# Design review: an antibody Fv against a bacterial DUF3012 protein

The target was a bacterial DUF3012 domain-containing protein, and the sequence used may represent one domain of it.

Target sequence: MKKIAFSFVALLTLSACQTEVGTQAWCDEMSDKPKSEWNAQGAVDYAKHCVLQDAVGSEGWCSDLEDKPKGDWSANDATSYAKHCVF

Starting Fv: VH: QVQLVQSGAEVKKPGSSVKVSCKASGYTFTSYRISWVRQAPGQGLEYLGIINPSNGFINYNEKFKGRVTITADKSTSTAYMELSSLRSEDTAVYYCARHEFDFINPDNNKVVWGQGTMVTVSS VL: DVVMTQSPLSLPVTLGQPASISCRSSQSLLDSDGDNLLYWFQQRPGQSPRRLIYKASNRDSGVPDRFSGSGSGTDFTLKISRVEAEDVGVYYCMQGFTLPPTFGQGTKLEIK

This is the structural model for those sequences.
């Protein structure tokens, strides 16, 4: 029965008692919610952190590029970093 | 609720150093990059560099190579920018900024700015 | 570095009249995806900068319809169709095509 826990999480998403947005635990909790109970911010956060982790311009993609030694960066890597990770 | 609070104004002599702090609150510090930008009186904005607190990645504007040092302290959720060998042309307001990207709604992409720190370099 | 040149640097405008700010880059800002990586910021007196326009022509959420951006390649324009008192401030263009990102000198918009 996830309705009580779901209602608790929905009512307390703005409190320190909630799972941290973007963690695996938070992603699991969100994926268990009926989509009808997602707000727009929750949907955006889930897409960013749980689904699009490796998509071009995602946080994960930017981190992967950052882990690449700068001597190995192409001109395209530098342009892509400026486009997606700085602004 | 998301805030970047910077340290207070400073008056410095040429040749000295300044270290500006940027305390973050209201979000997970390691989830977002922080950039540093300055604005000299009557001048445009100038990028100094960016740090990713989670992996320690830093990119510096090469114009400031050797004089600027950007760091982050995860335990205090605070980013720092230190500028050494100060000159009168370094007189400026220094800003930190947090960058948030929104893949789904790019028009909601937000930059949260600190309030700015005036650094005056004079003899 | 990519040099961004704004004109005019000072722009006195009568309330309710249009304003236009030009920005030119020293190289094309059009990327292989067809995006013009040109951004407009507003800095009201005593405030931090605020992004208005991304990718040359797209308004950020909450930016009034009277603001519009246009241009491609090296030449870009910010227009305000009817200037209001709250529009007073400095406007900057910025390129996000390559590192370091670079800004124009700013255009100070004032009510005359």
């Amino acid at each position: 029965m996830k309705k009580i826990a779901f209602s608790f999480v929905a009512l307390l998403t703005l409190s320190a008692c909630q799972t941290e947005v973007g963690t695996q635990a938070w992603c699991d909790e969100m994926s268990d919610k009926p989509k009808s109970e997602w707000n727009a911010q929750g949907a955006v956060d889930y897409a960013k952190h749980c689904v699009l982790q490796d998509a071009v311009g995602s946080e994960g993609w930017c981190s992967d590029l950052e882990d690449k030694p700068k001597g190995d960066w192409s001109a395209n890597d530098a342009t892509s970093y400026a486009k997606h990770c700085v602004f | 609720q998301v805030q970047l609070v910077q340290s207070g104004a400073e008056v410095k002599k040429p040749g000295s150093s300044v270290k500006v702090s940027c305390k973050a609150s209201g979000y997970t510090f390691t989830s977002y990059r922080i950039s540093w930008v300055r604005q000299a009186p009557g001048q445009g904005l100038e990028y100094l560099g960016i740090i990713n607190p989670s992996n320690g990645f830093i990119n510096y504007n090469e114009k400031f190579k050797g004089r600027v040092t950007i760091t982050a302290d995860k335990s205090t959720s605070t980013a720092y920018m230190e500028l050494s060998s100060l000159r009168s042309e370094d007189t400026a307001v220094y800003y930190c900024a947090r960058h948030e990207f929104d893949f789904i709604n790019p028009d909601n992409n937000k930059v949260v700015w600190g309030q700015g720190t005036m650094v005056t370099v004079s003899s | 570095d990519v040099v961004m040149t704004q004109s005019p640097l000072s722009l006195p405008v009568t309330l309710g009249q249009p304003a236009s700010i030009s920005c030119r880059s020293s190289q094309s800002l059009l990327d292989s995806d067809g995006d013009n990586l040109l951004y407009w910021f507003q800095q009201r007196p005593g405030q931090s900068p605020r992004r208005l326009i991304y990718k040359a022509s797209n308004r950020d959420s909450g930016v009034p319809d009277r603001f519009s951006g246009s241009g491609s390649g090296t030449d870009f324009t910010l227009k305000i169709s009817r200037v209001e008192a709250e529009d007073v401030g400095v406007y900057y263009c910025m390129q996000g095509f390559t590192l370091p990102p670079t800004f124009g000198q700013g255009t100070k918009l004032e009510i005359k």

The site was largely helical. In the starting model, the heavy chain met the acidic Glu59 and Glu66 and a patch formed by Lys70, Trp73 and Tyr81. Three CDR-L1 aspartates surrounded Lys83, and both chains contacted the terminal Phe87.

Binder residues carry H: or L: for the heavy or light chain, target residues have no prefix, and numbering is sequential along each chain. All structures and binding outcomes here were computed rather than measured. A script chose the mutations, applying each set to the reference, the best design up to that point.

## 1. H:R33L/H:I58D/H:F103W/L:G96W

H:Arg33 formed salt bridges with Glu59 and Glu66, and the H:Ile58 backbone hydrogen-bonded to Lys70. H:Phe103 lay against Leu52 and Val56 through Ser58, while L:Gly96 grazed Ala82 and Lys83.

The mutant's affinity was estimated to be lower than the reference's. No reliable pose emerged. Losing two salt bridges was a plausible cause, though any of the four mutations could have contributed.

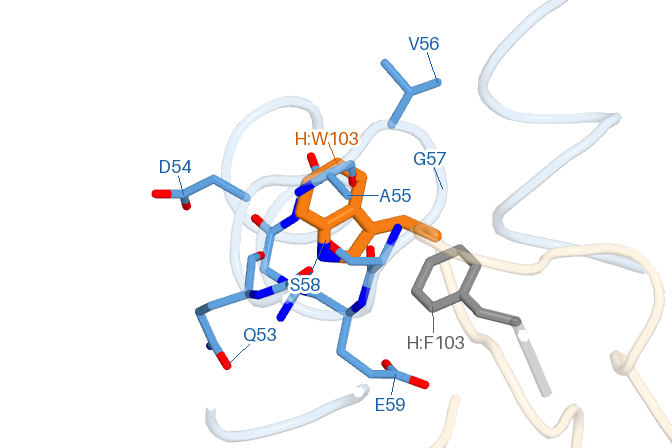
H:F103W overlaid on the reference pose near Leu52 and Val56, with the old side chain gray, the new one orange and target residues blue. These views use one predicted model apiece and draw its polar contacts as dashes; the text goes by what most predictions agree on, which may be fewer bonds.

## 2. H:I58T/H:I104Y/L:F97Y

H:Ile58 bonded to Lys70 through its backbone, H:Ile104 rested on Ala47, and L:Phe97 lightly touched Thr79 and Ala82.

Predicted binding was about equivalent to the reference's, and the mutant was set aside. H:Thr58 kept the backbone bond, H:Tyr104 met Leu52, and L:Tyr97 settled on Thr79. H:Phe101 gained Gly57 but lost Cys85 through Phe87, so gains and losses may have cancelled.

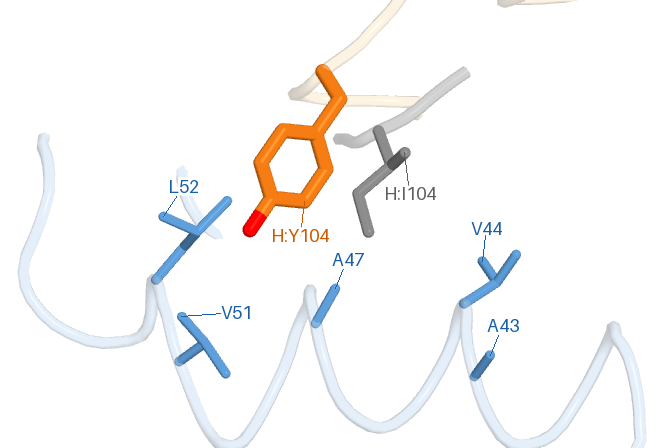
H:I104Y with target residues Val44, Ala47 and Leu52.

## 3. H:F57W/H:F101L/L:L37V/L:K55E

H:Phe57 contacted Glu66, Lys70, Trp73 and Tyr81. H:Phe101 covered Cys85 through Phe87, and its backbone bonded to Lys48. L:Leu37 touched Lys83, with the like-charged L:Lys55 nearby.

These mutations had a neutral influence on modelled binding and were not kept. H:Trp57 and L:Val37 retained their partners, H:Leu101 met Cys62 and Cys85, and L:Tyr39 gained Phe87. L:Glu55 only grazed Lys83, which may explain why reversing the charge brought no evident benefit.

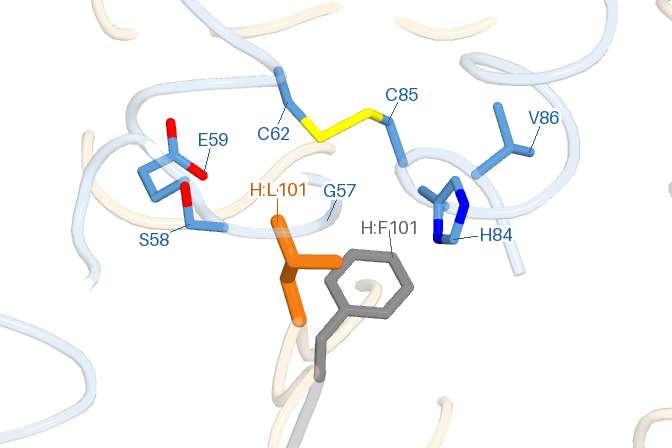
H:F101L with target residues Cys62, Cys85 and Val86.

## 4. H:D102Y/L:M94V

H:Asp102 in CDR-H3 brushed Val44 and Lys48, and L:Met94 in CDR-L3 packed against Phe87.

The pair was predicted to be affinity-reducing and gave no dependable pose. A short, branched valine may have failed to reach the ring that methionine contacted, but its effect could not be separated from the tyrosine's.

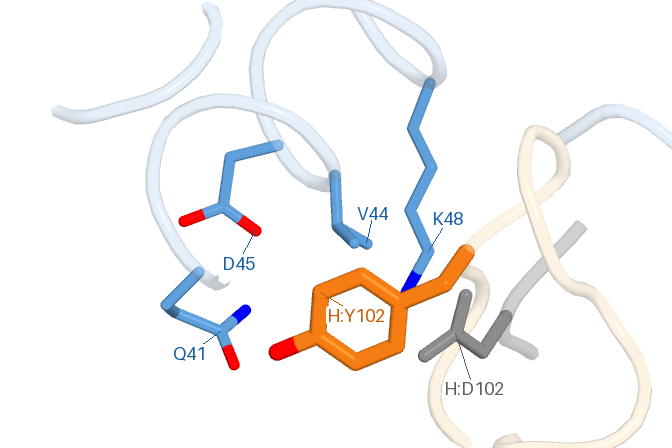
H:D102Y overlaid on the reference pose near Val44 and Lys48.

## 5. H:F101L/L:P101A

Both residues met the target's C-terminus. H:Phe101 lay across Cys85 through Phe87, with a backbone bond to Lys48, and L:Pro101 touched Phe87.

The computed consequence was greatly strengthened binding, and this mutant became the reference. H:Leu101 kept only Cys85, while L:Ala101 still touched Phe87. That residue also gained packing from H:Tyr47 and L:Tyr39, and its backbone hydrogen-bonded to L:Arg51.

Two smaller residues may have let the terminus settle between the chains. H:F101L had brought no net gain in mutant 3, which suggested a role for L:P101A or the combination without isolating either.

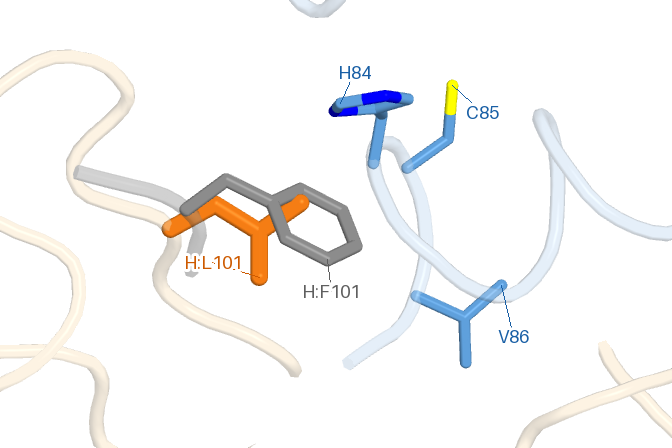
H:F101L near His84, Cys85 and Val86, with the earlier binder overlaid on the mutant's pose.

## 6. H:I58T/H:N108K/L:F97Y/L:T98V

H:Ile58 now only grazed Lys70, and L:Phe97 met Thr79 through packing and a backbone hydrogen bond. H:Asn108 and L:Thr98 had no persistent target contacts.

Here the mutations kept predicted binding steady, and the reference stood. H:Thr58 restored the backbone bond to Lys70, while L:Tyr97 stayed against Thr79 without its bond, perhaps an even trade. The other two positions remained unengaged.

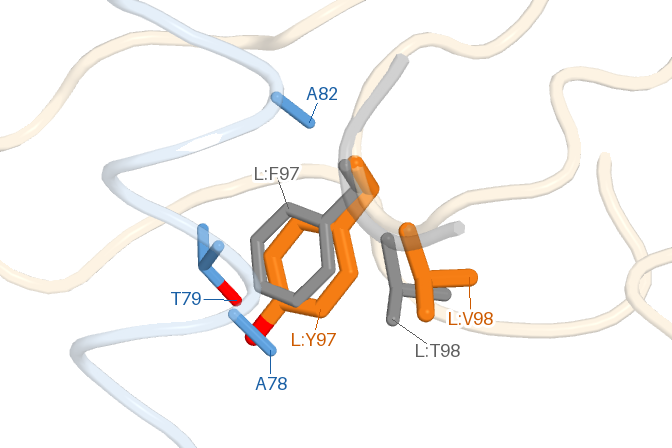
L:F97Y/L:T98V with target residues Ala78, Thr79 and Ala82.

## 7. H:N52S/H:F57Y/H:D102E/L:D35L

In CDR-H2, H:Asn52 hydrogen-bonded to Glu66 and H:Phe57 covered the patch around Trp73. H:Asp102 had no stable partner, and L:Asp35 formed a salt bridge with Lys83.

Estimated affinity fell far below the reference's, and the complex could not be placed with confidence. Leucine cannot form a salt bridge and serine may have been too short for Glu66, so two polar anchors were possibly lost together.

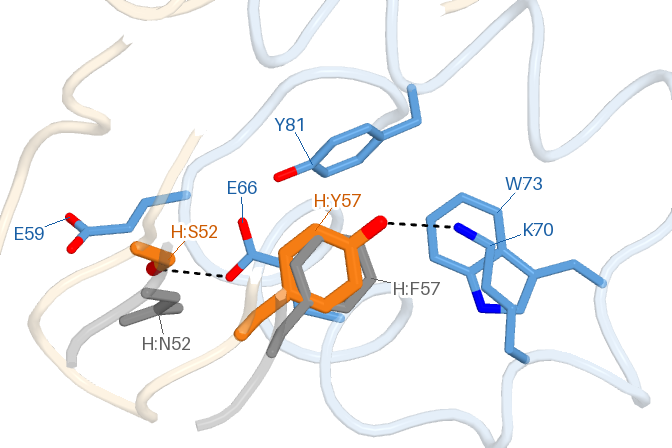
H:N52S/H:F57Y with target residues Glu66, Lys70, Trp73 and Tyr81.

## 8. L:M94I/L:L99R

Within CDR-L3, L:Met94 contacted Phe87 and L:Leu99 rested against Tyr81 and Ala82.

Against the reference, predicted binding was far worse, with no trustworthy pose. Arginine probably put a charge on a nonpolar surface, and the branched isoleucine may have fitted poorly beside Phe87.

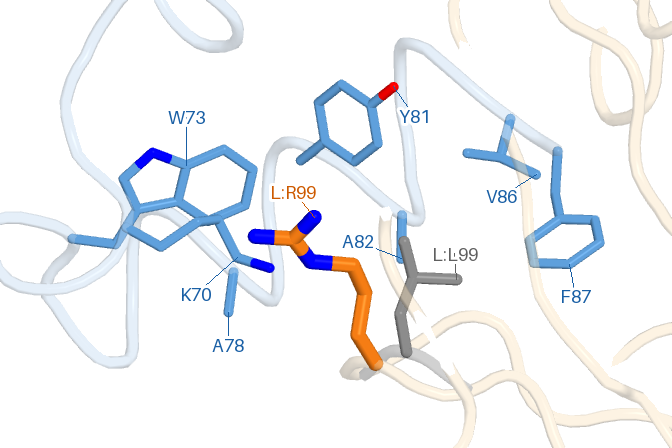
L:L99R overlaid on the reference pose near Tyr81 and Ala82.

## 9. H:N59W/H:I104W/L:D31W/L:Y39T

H:Asn59 skimmed Lys70, and H:Ile104 had no lasting contact. L:Asp31 paired with Lys83, and L:Tyr39 lay against Phe87.

These mutations strongly disfavored modelled binding and left the pose uncertain. Likely costs included the salt bridge, the aromatic contact with Phe87 and the difficulty of fitting three tryptophans.

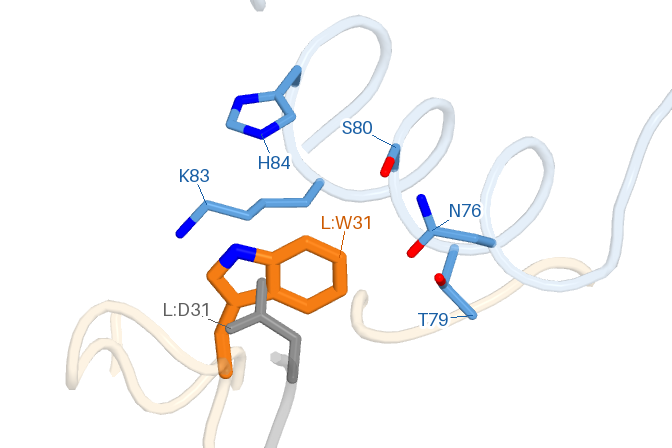
L:D31W with target residues Thr79, Ser80 and Lys83.

## 10. H:R33F/H:I58T/H:I104P

H:Arg33 bridged Glu59 and Glu66 and hydrogen-bonded to Tyr81. H:Ile58 grazed Lys70, and H:Ile104 had no regular partner.

The set was predicted to be sharply affinity-reducing, and no reliable pose was found. Because H:I58T had been tolerated twice, the likelier causes were the loss of arginine's charge beside two glutamates or a proline distorting CDR-H3.

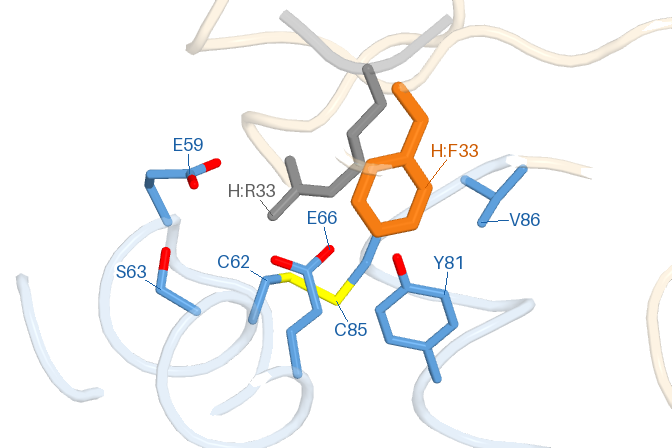
H:R33F overlaid on the reference pose near Glu59, Glu66 and Tyr81.

## 11. H:D102K/H:I104Y/L:F97Y/L:T98V

Of these four CDR3 residues, only L:Phe97 consistently engaged the target, through packing and a backbone bond to Thr79.

The predicted consequence was strengthened binding, and the mutant became the reference. H:Lys102 bonded to the Lys83 backbone and touched Phe87. H:Tyr104 packed against Lys48, Ser58 and Glu59 and bonded to the backbones of Lys48 and Glu59. L:Tyr97 stayed on Thr79, and L:Val98 brushed Ala82. Elsewhere, H:Thr28 gained Val21, Gln41 and Asp45, while Phe87 lost H:Tyr47 and L:Arg51.

Both light-chain mutations had appeared in the neutral mutant 6, so the CDR-H3 pair, with its longer reach and hydrogen-bond donors, was the likelier source of the gain. H:I104Y had shown no net benefit in mutant 2, so any contribution probably depended on its surroundings.

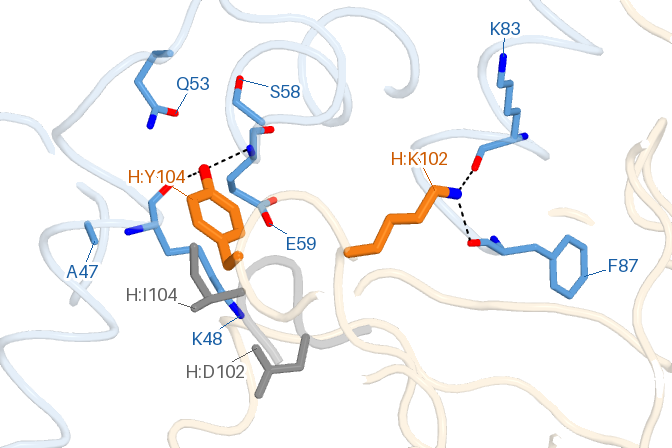
H:D102K/H:I104Y with target residues Lys48, Glu59, Lys83 and Phe87.

## 12. L:D35E/L:L37E

Both CDR-L1 residues packed against Lys83, and L:Asp35 also formed a salt bridge with it.

Here the mutations lowered predicted binding. Both glutamates formed salt bridges with Lys83, so the contacts did not explain the decline. Crowding a fourth carboxylate around one lysine may have cost more in repulsion and desolvation than it returned.

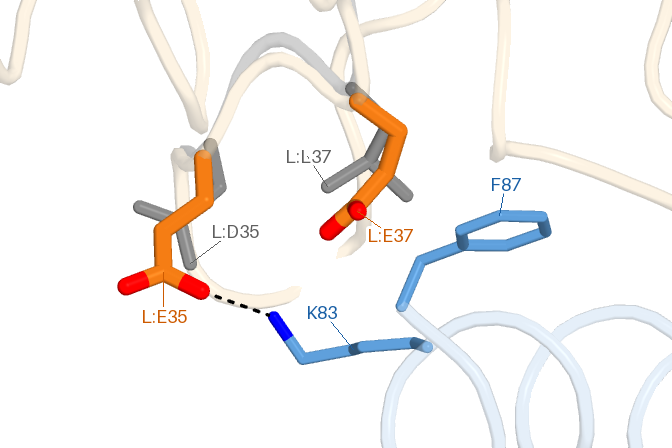
L:D35E/L:L37E near Lys83 and Phe87, with the earlier binder overlaid on the mutant's pose.

## 13. H:F57Y/L:D31L/L:M94S

H:Phe57 contacted Glu66, Lys70, Trp73 and Tyr81. L:Asp31 paired with Lys83, and L:Met94 touched Phe87.

The mutant's affinity was estimated to be far lower than the reference's, and its pose was unresolved. The light chain probably lost both a salt bridge and nonpolar packing. The effect of the added tyrosine hydroxyl could not be distinguished.

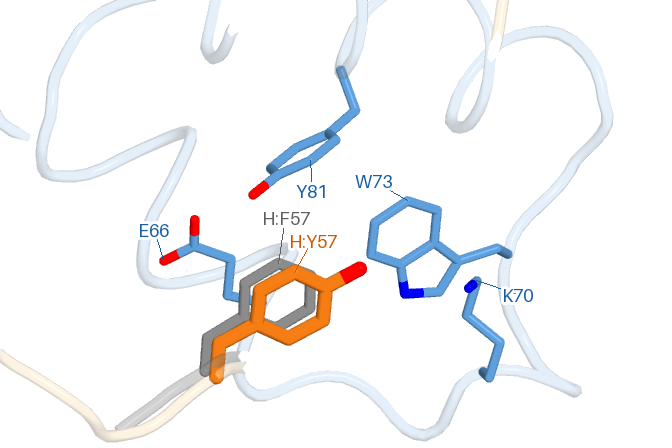
H:F57Y with target residues Glu66, Lys70, Trp73 and Tyr81.

## 14. H:L101A/L:M94I/L:V98L/L:A101I

H:Leu101 lay against Glu59 and Cys85. L:Met94 and L:Ala101 both touched Phe87, and L:Val98 grazed Ala82.

Computed binding was much worse than the reference's, with no credible pose. Two branched isoleucines may have crowded Phe87, while alanine in CDR-H3 was probably too small to replace leucine's packing.

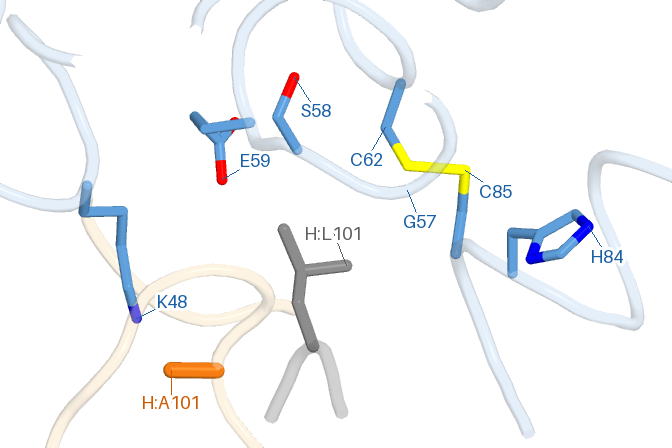
H:L101A overlaid on the reference pose near Glu59, Cys62 and Cys85.

## 15. H:I58T/H:K110E/H:V111I

H:Ile58 lightly touched Lys70. H:Lys110 and H:Val111, late in CDR-H3, made no sustained target contact.

These mutations favored predicted binding, and the mutant became the reference. The H:Thr58 backbone bonded to Lys70, and H:His99 gained packing against Phe87. H:Thr28 exchanged its Gln41 bond for packing, and H:Tyr104 lost its bond to Lys48.

The contacts explained little, since H:Glu110 and H:Ile111 remained unengaged and the Lys70 bond had also appeared in neutral mutants. An indirect effect on loop shape or charge was possible.

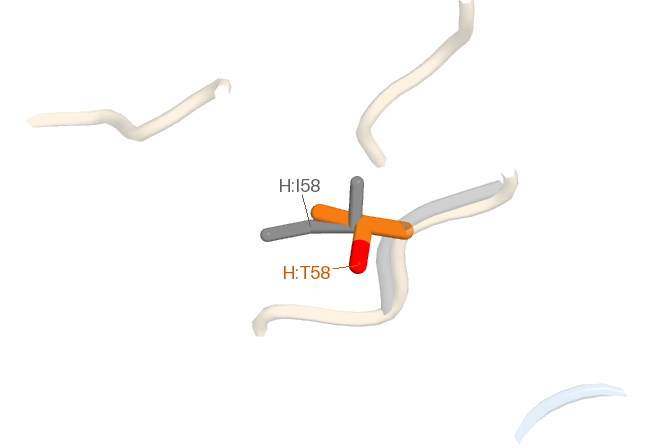
H:I58T, with no target residue close enough to be drawn.

## The resulting design

Mutant 15 was the best overall, with predicted binding far better than the starting Fv's and a moderately confident interface. It carried H:I58T/H:F101L/H:D102K/H:I104Y/H:K110E/H:V111I and L:F97Y/L:T98V/L:P101A, accumulated from mutants 5, 11 and 15.

Final Fv: VH: QVQLVQSGAEVKKPGSSVKVSCKASGYTFTSYRISWVRQAPGQGLEYLGIINPSNGFTNYNEKFKGRVTITADKSTSTAYMELSSLRSEDTAVYYCARHELKFYNPDNNEIVWGQGTMVTVSS VL: DVVMTQSPLSLPVTLGQPASISCRSSQSLLDSDGDNLLYWFQQRPGQSPRRLIYKASNRDSGVPDRFSGSGSGTDFTLKISRVEAEDVGVYYCMQGYVLPATFGQGTKLEIK

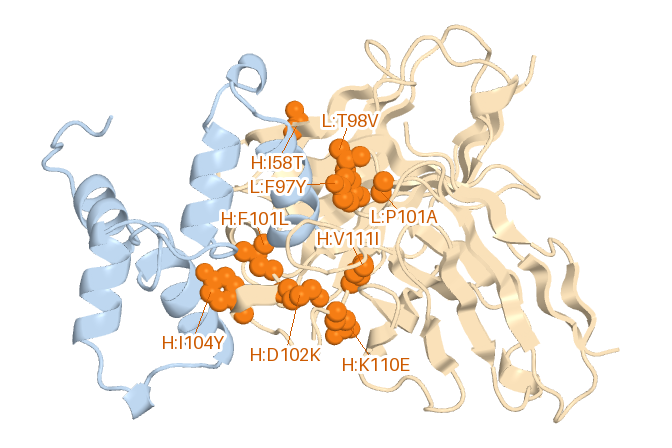
The final complex, with the target pale blue, the binder pale orange and side chains that differ from the start shown as orange spheres.

## What the target wants from a binder

No mutation was tested alone, so these preferences remain inferences. The predictions favored two charged anchors: H:Arg33 against Glu59 and Glu66, and L:Asp31, L:Asp33 and L:Asp35 around Lys83. Every improved design also kept the hydrogen-bonding H:Asn52 and H:Asn55 at Glu66, the aromatic H:Phe57 by Trp73, and the nonpolar L:Leu99 at Tyr81 and Ala82. Tryptophan was tolerated in place of H:Phe57, whereas tyrosine appeared only in mutants with much weaker predicted binding.

Around Cys85 through Phe87, the predictions favored a nonpolar lining with room to spare: flexible L:Met94, aromatic L:Tyr39, small L:Ala101 and medium-sized H:Leu101. In CDR-H3, they favored H:Tyr104, able both to pack and to hydrogen-bond near Glu59, together with H:Lys102, although the lysine's contacts were not evident in the final model.

The predictions argued against hydrophobic replacements for the charged anchors, extra acid around Lys83, a charge in place of L:Leu99 and added bulk beside Phe87. They also favored leaving L:Met94 alone, since every mutant that replaced it, whether with valine, isoleucine or serine, had weaker modelled binding.